# Nanobody mutations at the interface with Deinococcus DsbD

The target was a Deinococcus thiol:disulfide interchange protein DsbD N-terminal domain-containing protein.

Target sequence: MKRFLVLALLASQAGAASPLASVRVQVEGSAALTFNHRAQNTLTLRTPWGTQQAVFSGTPYAPDPGNYWGHLSPLTLKIKLPEGVAAGRYPVSVSANLYLCDQRAHLCTVRTAQASGEMTVGQASARLDLLLTLPTFTLLP

Starting nanobody, numbered sequentially along its chain: QVQLVESGGGLVQAGGSLRLSCAASGFDFGISVFAWYRQAPGKEREWVAAIVVNKGITKYADSVKGRFTISRDNAKNTVYLQMNSLKPEDTAVYYCYVGSNGDYWGQGTQVTVSA

Structure prediction before any mutation:
């Protein structure tokens, strides 16, 4: 008898969604392509409720570790949700401004890489995984 | 020099339609997430609809599903809110929000729905 009363009260009090959503972003790596360590390789996350920014770090480029990342480490951003957001799937977009250098050709450029998806907001913990891709033959003459 | 200019508000009878426009400039339209918000007198601002411009992925608040449609015109850098079957409860100032390289808000456009 008392067990059903407790379950009913818990169900009625669990109306608001908890902010249990995150986005993990990876940047596609390549042996020929490095990232300027002295520039901000900036990720921007866009949601219906606002933007968030972070700067990638990474694994140093062994031949010149003070100036270049050889690979960028994944970034995980927890989404800042306003109170009372209903459970569901919500559109999100990410982009990164990436300061690329081709060590073979000694050429550098700035590129924007982009991905988008739907973030699940609800009772269950959720992570959206996104991959930012780079062109295969980006800087070789 | 980001600019958001809302238009298309006005007075309409219940059951009528309006189309709001949010013309955008000064940022990369294609990577952006747009949303419409509204605020009725004496109430908090509430989210209404959102779109990821490049994919056209949309989401609506339950109160407007089936009546409102968010869309975009990439050639004009413009996002629309088509509002059909309007109710007096839809009376509010409607604001365009964009997330691009930061957060930007329009000035708002008044929508008034008479009984």
């Amino acid at each position: 008898m008392k067990r059903f009363l407790v379950l009913a009260l818990l169900a009625s009090q669990a109306g608001a969604a908890s902010p249990l959503a995150s986005v993990r972003v990876q940047v596609e790596g390549s042996a020929a392509l490095t990232f300027n360590h002295r520039a901000q390789n900036t990720l921007t996350l866009r949601t219906p409720w606002g933007t968030q920014q972070a700067v990638f770090s990474g694994t140093p480029y062994a031949p010149d570790p003070g100036n270049y990342w050889g690979h960028l480490s994944p970034l995980t951003l927890k989404i800042k949700l306003p109170e009372g957001v209903a459970a569901g799937r919500y559109p999100v977009s990410v982009s990164a401004n990436l300061y690329l250098c081709d060590q073979r050709a000694h050429l550098c450029t700035v590129r924007t890489a982009q991905a988008s998806g739907e973030m699940t907001v609800g009772q269950a913990s959720a992570r959206l995984d996104l991959l930012l891709t780079l062109p295969t033959f980006t800087l070789l003459p | 020099q980001v600019q958001l200019v809302e238009s298309g508000g006005g007075l309409v009878q219940a059951g009528g339609s309006l189309r709001l426009s949010c013309a955008a400039s000064g940022f990369d339209f294609g990577i952006s997430v747009f949303a419409w918000y509204r605020q009725a007198p004496g109430k908090e601002r509430e989210w209404v609809a959102a779109i990821v411009v490049n994919k056209g992925i949309t989401k609506y608040a339950d109160s407007v599903k089936g009546r409102f449609t968010i869309s975009r015109d990439n050639a004009k850098n413009t996002v629309y809110l088509q509002m059909n079957s309007l109710k007096p409860e839809d009376t509010a100032v409607y604001y365009c929000y964009v997330g691009s390289n930061g957060d930007y808000w329009g000035q708002g456009t008044q929508v008034t729905v008479s009984a």

All structures and outcomes here are model predictions, and none has been tested experimentally.

## 1. p.Lys59Arg + p.Asp103Leu

The nanobody's Lys59, in CDR2, lay against target Arg89, Tyr90 and Pro91. Its Asp103, in CDR3, contacted target Gly50 and Thr51, hydrogen bonding to the threonine's backbone and side chain. Predicted binding was greatly reduced relative to the starting design, and the model found no reliable pose. Leucine's side chain cannot hydrogen bond, a plausible cause, although the arginine may have contributed.

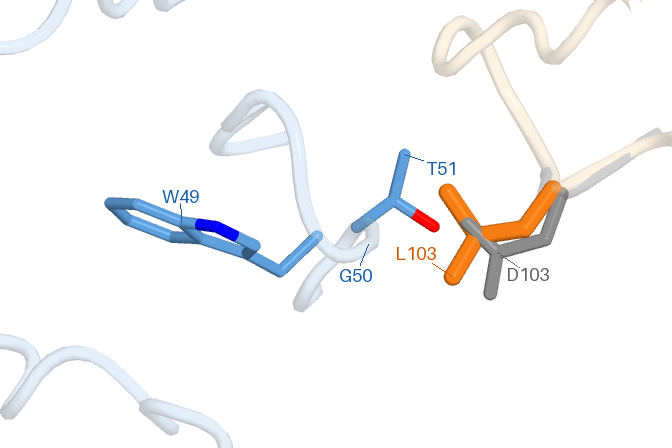
p.Asp103Leu overlaid on the earlier pose near target Trp49, Gly50 and Thr51, with the old side chain gray, the new one orange and target residues blue. Each close-up shows one of several predicted models, with close polar atoms joined by dashes; a bond that most other predictions lack is treated as absent in the text.

## 2. p.Lys55Gly + p.Asp103Gly

Lys55 in CDR2 only grazed target Ser116, whereas Asp103 was hydrogen bonded to target Thr51. This mutant fell far behind the starting design in silico and could not be placed with confidence. Losing the aspartate's bonds seemed the likelier cause, though the glycines could also have loosened both loops.

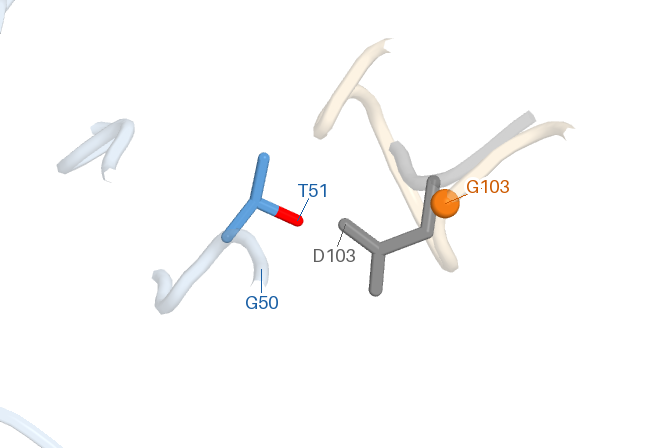
p.Asp103Gly overlaid on the earlier pose beside target Gly50 and Thr51.

## 3. p.Ile31Phe

Ile31 in CDR1 rested against target Arg46 and Gln114, and its backbone bonded to target Ser93. The mutant was a much poorer predicted binder than the starting design. Phe31 kept the Ser93 bond and Gln114 contact but exchanged Arg46 for target Thr112, while nanobody Asn101 lost its backbone bond to target Gln53. The ring was probably too bulky for isoleucine's place beside Arg46.

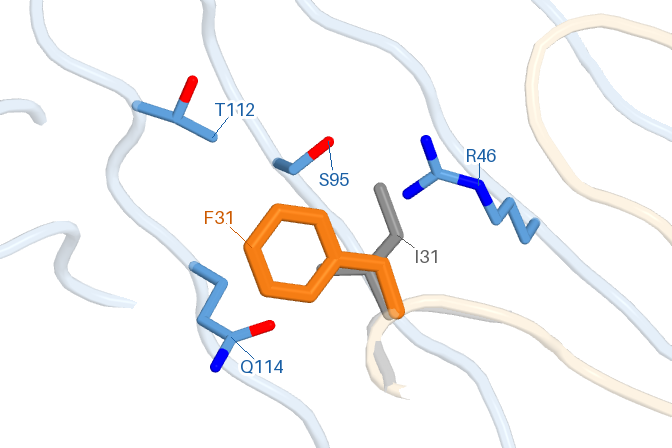
p.Ile31Phe among target Arg46, Ser95, Thr112 and Gln114.

## 4. p.Lys59Gln + p.Asn101Asp

Lys59 lay along target Arg89 to Pro91, and the backbone of Asn101 in CDR3 bonded to target Gln53. Predicted binding improved, making this the best design so far, and both mutations were carried forward.

Gln59 stayed against Arg89 and Tyr90 and gained a hydrogen bond to the Arg89 backbone, while Asp101 merely brushed Gln53. A neutral amide may have suited the arginine's surroundings better than a positive lysine, but the mutations' effects were not separated.

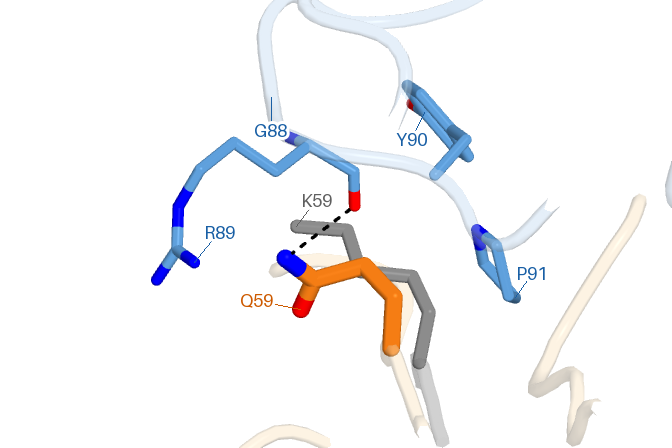
p.Lys59Gln beside target Gly88, Arg89, Tyr90 and Pro91.

## 5. p.Val33Ala + p.Tyr97Trp

Val33 in CDR1 sat against target Arg46, Thr47 and Pro48. Tyr97 in CDR3 also met Pro48 and bonded to the backbone of target Gly50. By the model, the mutant was far less likely to bind than the best design so far, and its placement was uncertain. Alanine offers less nonpolar surface, and tryptophan is larger and lacks the hydroxyl, so either could have spoiled the fit around Pro48.

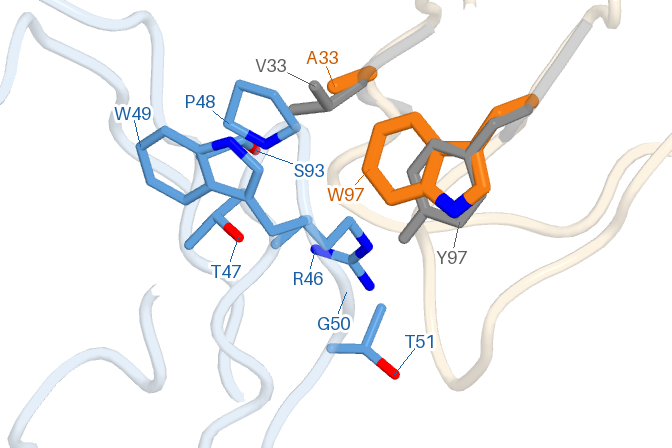
p.Val33Ala and p.Tyr97Trp overlaid on the earlier pose around target Arg46 to Thr51.

## 6. p.Gly99Ser

Gly99 in CDR3 made only glancing contact with target Arg46 and Thr51. The mutant outperformed the best design so far in silico and replaced it.

Ser99 settled against Arg46 and hydrogen bonded to target Thr51 and the Gly50 backbone. Elsewhere, nanobody Val33 reached target Val92, Asn54 bonded to target Ser116, and the Gly102 backbone bonded to Thr51. Asp103 lost its packing against Thr51 but kept its bonds. The small hydroxyl side chain apparently filled a gap where polar partners were available.

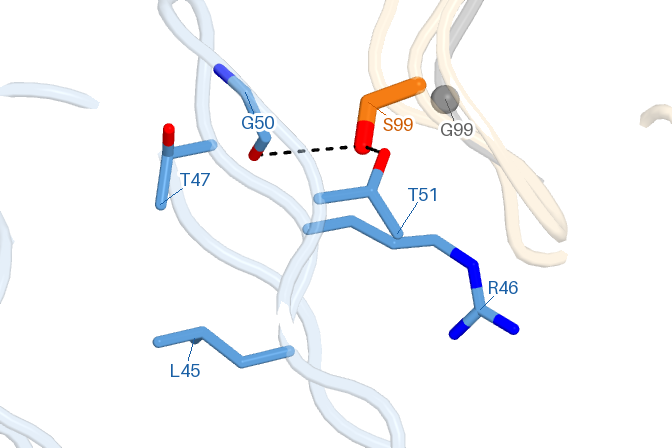
p.Gly99Ser near target Arg46, Thr47, Gly50 and Thr51.

## 7. p.Ala50Pro + p.Ile51Ser

In CDR2, Ala50 touched target Pro48 and Pro91, while Ile51 scarcely reached Pro91. Predicted binding dropped sharply against the best design so far.

The nanobody's Pro50 made no stable contact, although Ser51 met Pro91. Its Ile57 gained contact with target Arg89, and Gln59 with Ala87 and Gly88. Meanwhile, Val33 lost target Val92, Val52 lost Pro91, and Asn54 lost its Ser116 bond. This suggested a shifted CDR2, perhaps from proline's backbone constraint or the loss of isoleucine's bulk.

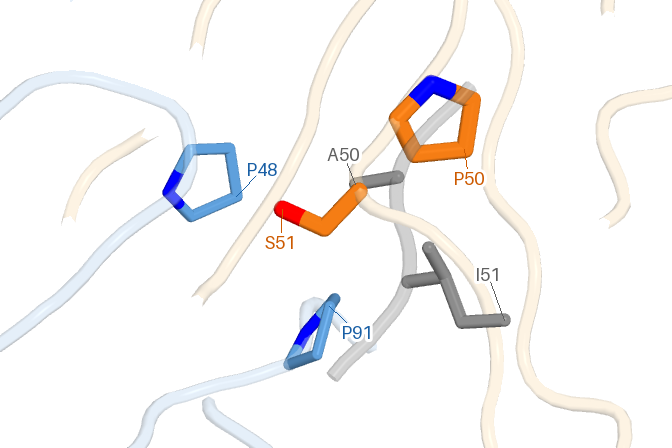
p.Ala50Pro and p.Ile51Ser near target Pro48 and Pro91.

## 8. p.Ser32Arg + p.Tyr97Met

Ser32 in CDR1 lightly touched target Arg46, and Tyr97 engaged target Pro48 and the Gly50 backbone. The mutant was a far poorer predicted binder than the best design so far, with no dependable pose. Methionine lacks tyrosine's ring and hydroxyl, and the new arginine may have been repelled by Arg46.

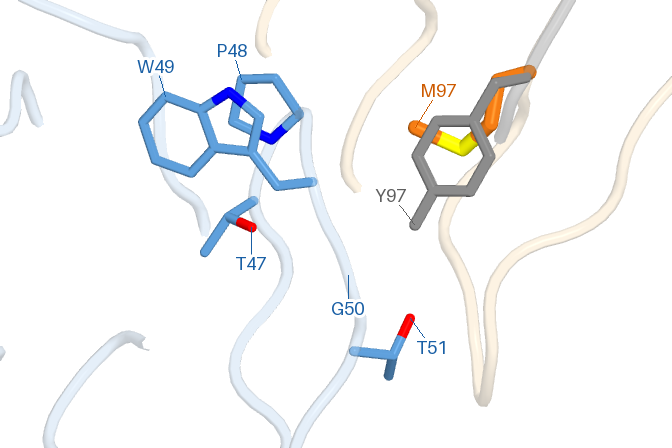
p.Tyr97Met overlaid on the earlier pose along target Thr47 to Thr51.

## 9. p.Val52Ala + p.Asn54Ser

In CDR2, Val52 lay against target Pro91 and Val92, and Asn54 bonded to target Ser116. The model judged this mutant more likely to bind, so it became the best design so far.

Ala52 only skimmed Pro91 and Val92, Ser54 kept the Ser116 bond, and nanobody Val33 gained contact with target Ser93. Smaller side chains may have let the neighboring CDR1 settle closer, though neither mutation could be credited alone.

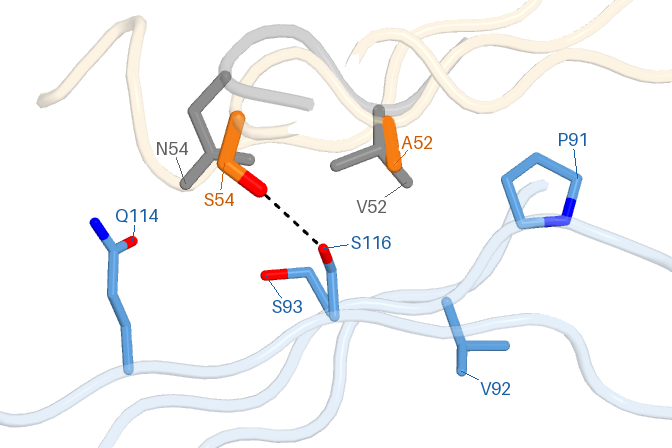
p.Val52Ala and p.Asn54Ser facing target Pro91, Val92, Ser93, Gln114 and Ser116.

## 10. p.Ile51Leu + p.Asp103Tyr

Nanobody Ile51 was at the fringe of target Pro91, while Asp103 touched target Gly50 and bonded to Thr51. The mutant underperformed the best design so far by a wide margin in silico, and no convincing complex emerged. Leucine was the milder substitution, so suspicion fell on tyrosine, which like leucine and glycine at 103 removed the compact carboxylate.

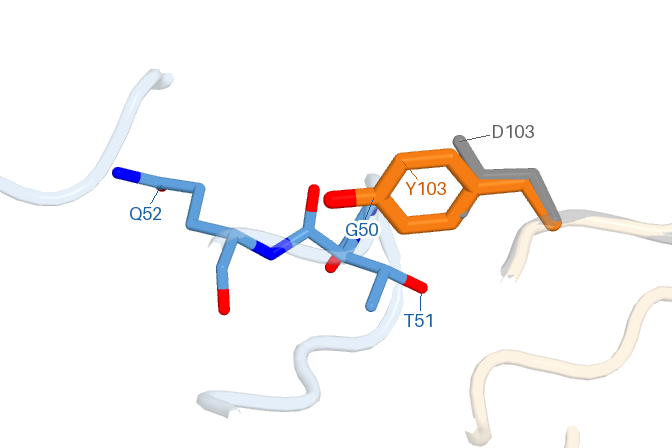
p.Asp103Tyr overlaid on the earlier pose beside target Gly50, Thr51 and Gln52.

## 11. p.Asp101Thr

Nanobody Asp101 had only marginal contact with target Arg46, Thr51 and Gln53. Predicted binding was essentially unchanged, and the best design so far kept its aspartate. Thr101 likewise just brushed Thr51 and Gln53, suggesting that the negative charge here mattered little.

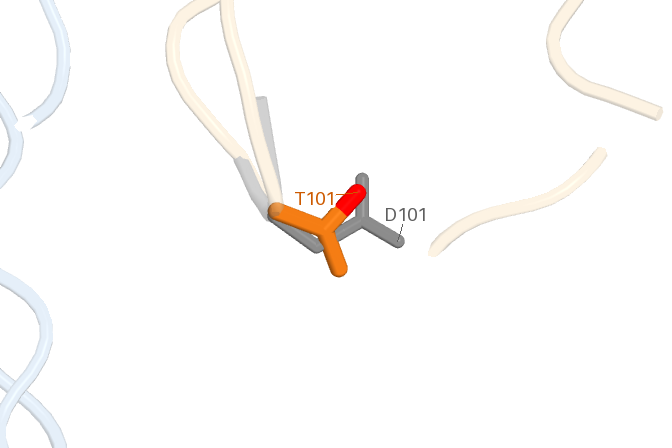
p.Asp101Thr, with no target residue close enough to be drawn.

## 12. p.Ser99Arg + p.Ser100Arg

In CDR3, Ser99 touched target Arg46 and bonded to Gly50 and Thr51, while the Ser100 backbone bonded to Arg46. Against the best design so far, predicted binding was severely reduced, and the pose was unresolved. Long, positive side chains probably crowded this spot and repelled Arg46.

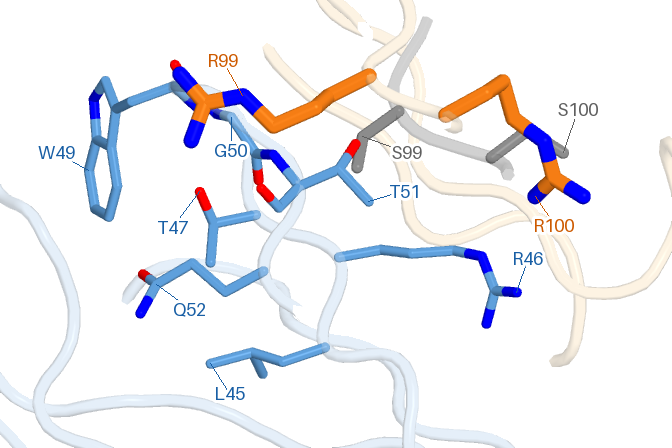
p.Ser99Arg and p.Ser100Arg overlaid on the earlier pose near target Arg46, Gly50 and Thr51.

## 13. p.Val33Glu + p.Lys55Asn

Nanobody Val33 by now spanned target Arg46, Thr47, Pro48, Val92 and Ser93, whereas Lys55 hardly met target Ser116. The mutant was much less likely to bind than the best design so far, by the model, which could not position it reliably. Burying a charge in valine's place was the more plausible cause, despite the nearby Arg46.

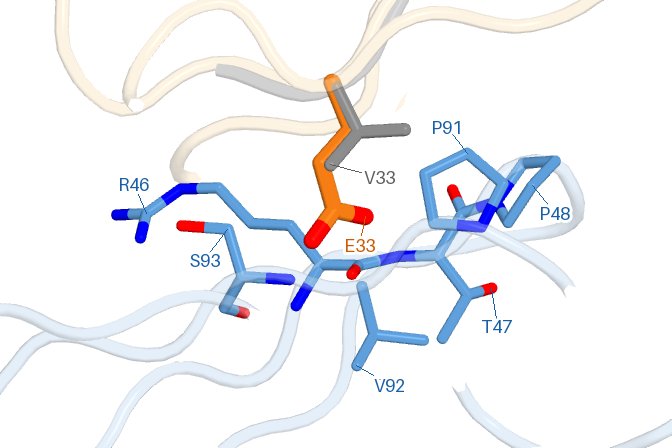
p.Val33Glu overlaid on the earlier pose between target Arg46 to Pro48 and Pro91 to Ser93.

## 14. p.Tyr97Thr + p.Ser100Asp

Nanobody Tyr97 held target Pro48 and the Gly50 backbone, and Ser100 bonded through its backbone to target Arg46. In silico, the mutant heavily underperformed the best design so far.

Thr97 had no lasting contact. Asp100 formed a salt bridge with Arg46 and a backbone bond to target Thr51. Nanobody Ser99 lost its bonds to Gly50 and Thr51, instead touching Gly50 and bonding to the target's Thr47 backbone. The salt bridge apparently could not offset the missing tyrosine and rearranged bonds, and its value alone remained unknown.

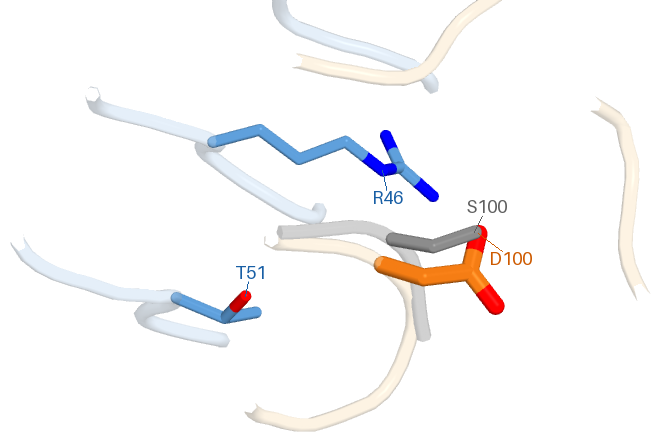
p.Ser100Asp beside target Arg46 and Thr51.

## 15. p.Ala35Phe + p.Ile57Val

Ala35 in CDR1 touched target Pro48, and Ile57 in CDR2 lay against target Pro91, Gly117 and Glu118. This was a much poorer predicted binder than the best design so far, lacking a trustworthy pose. Phenylalanine may have collided with Pro48, and the shorter valine may have given up useful contact.

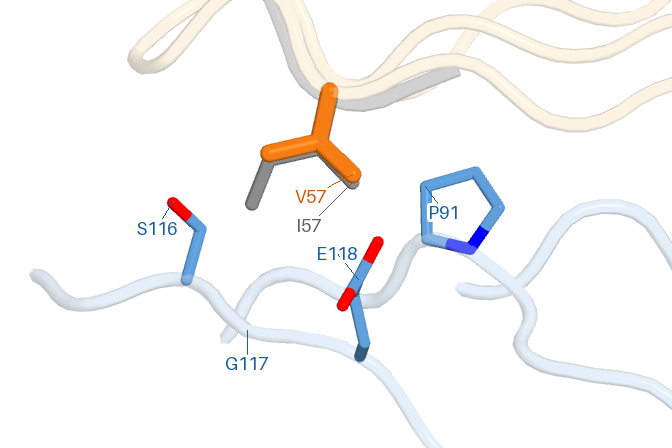
p.Ile57Val overlaid on the earlier pose near target Pro91, Ser116, Gly117 and Glu118.

## The final design and what the target favors

Mutant 9 was the best overall, carrying p.Val52Ala + p.Asn54Ser + p.Lys59Gln + p.Gly99Ser + p.Asn101Asp. It was a far better predicted binder than the start, with a confidently modelled interface.

Final nanobody: QVQLVESGGGLVQAGGSLRLSCAASGFDFGISVFAWYRQAPGKEREWVAAIAVSKGITQYADSVKGRFTISRDNAKNTVYLQMNSLKPEDTAVYYCYVSSDGDYWGQGTQVTVSA

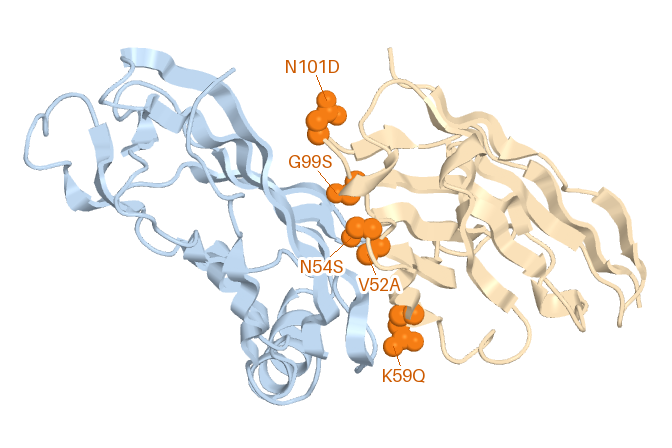
The final complex, with the target pale blue, the nanobody pale orange and side chains that differ from the start as orange spheres.

The predictions favored a close fit around the target's Pro48 loop. Nanobody Val33, Ala35 and Ala50 supplied small nonpolar side chains, while Tyr97 and framework Tyr37 bonded to the loop's backbone. Beside it, target Gly50 and Thr51 suited compact hydrogen-bonding residues, namely Ser99 and Asp103, supported by the Gly102 backbone. Target Arg46 was held by Ile31, Val33, Ser99 and the Ser100 backbone.

Along the neighboring target strands, the model favored nonpolar Ile57 against Pro91, neutral Gln59 at Arg89, and small Ala52 with Ser54 near Ser116. Framework Trp47 covered target Tyr90. Nanobody position 101 accepted aspartate or threonine.

The predictions argued against phenylalanine at nanobody position 31. They also disfavored bulk at 35, charge at 33, proline at 50, arginines near target Arg46, and replacing Tyr97 or Asp103, although these warnings all came from paired mutations and are less certain.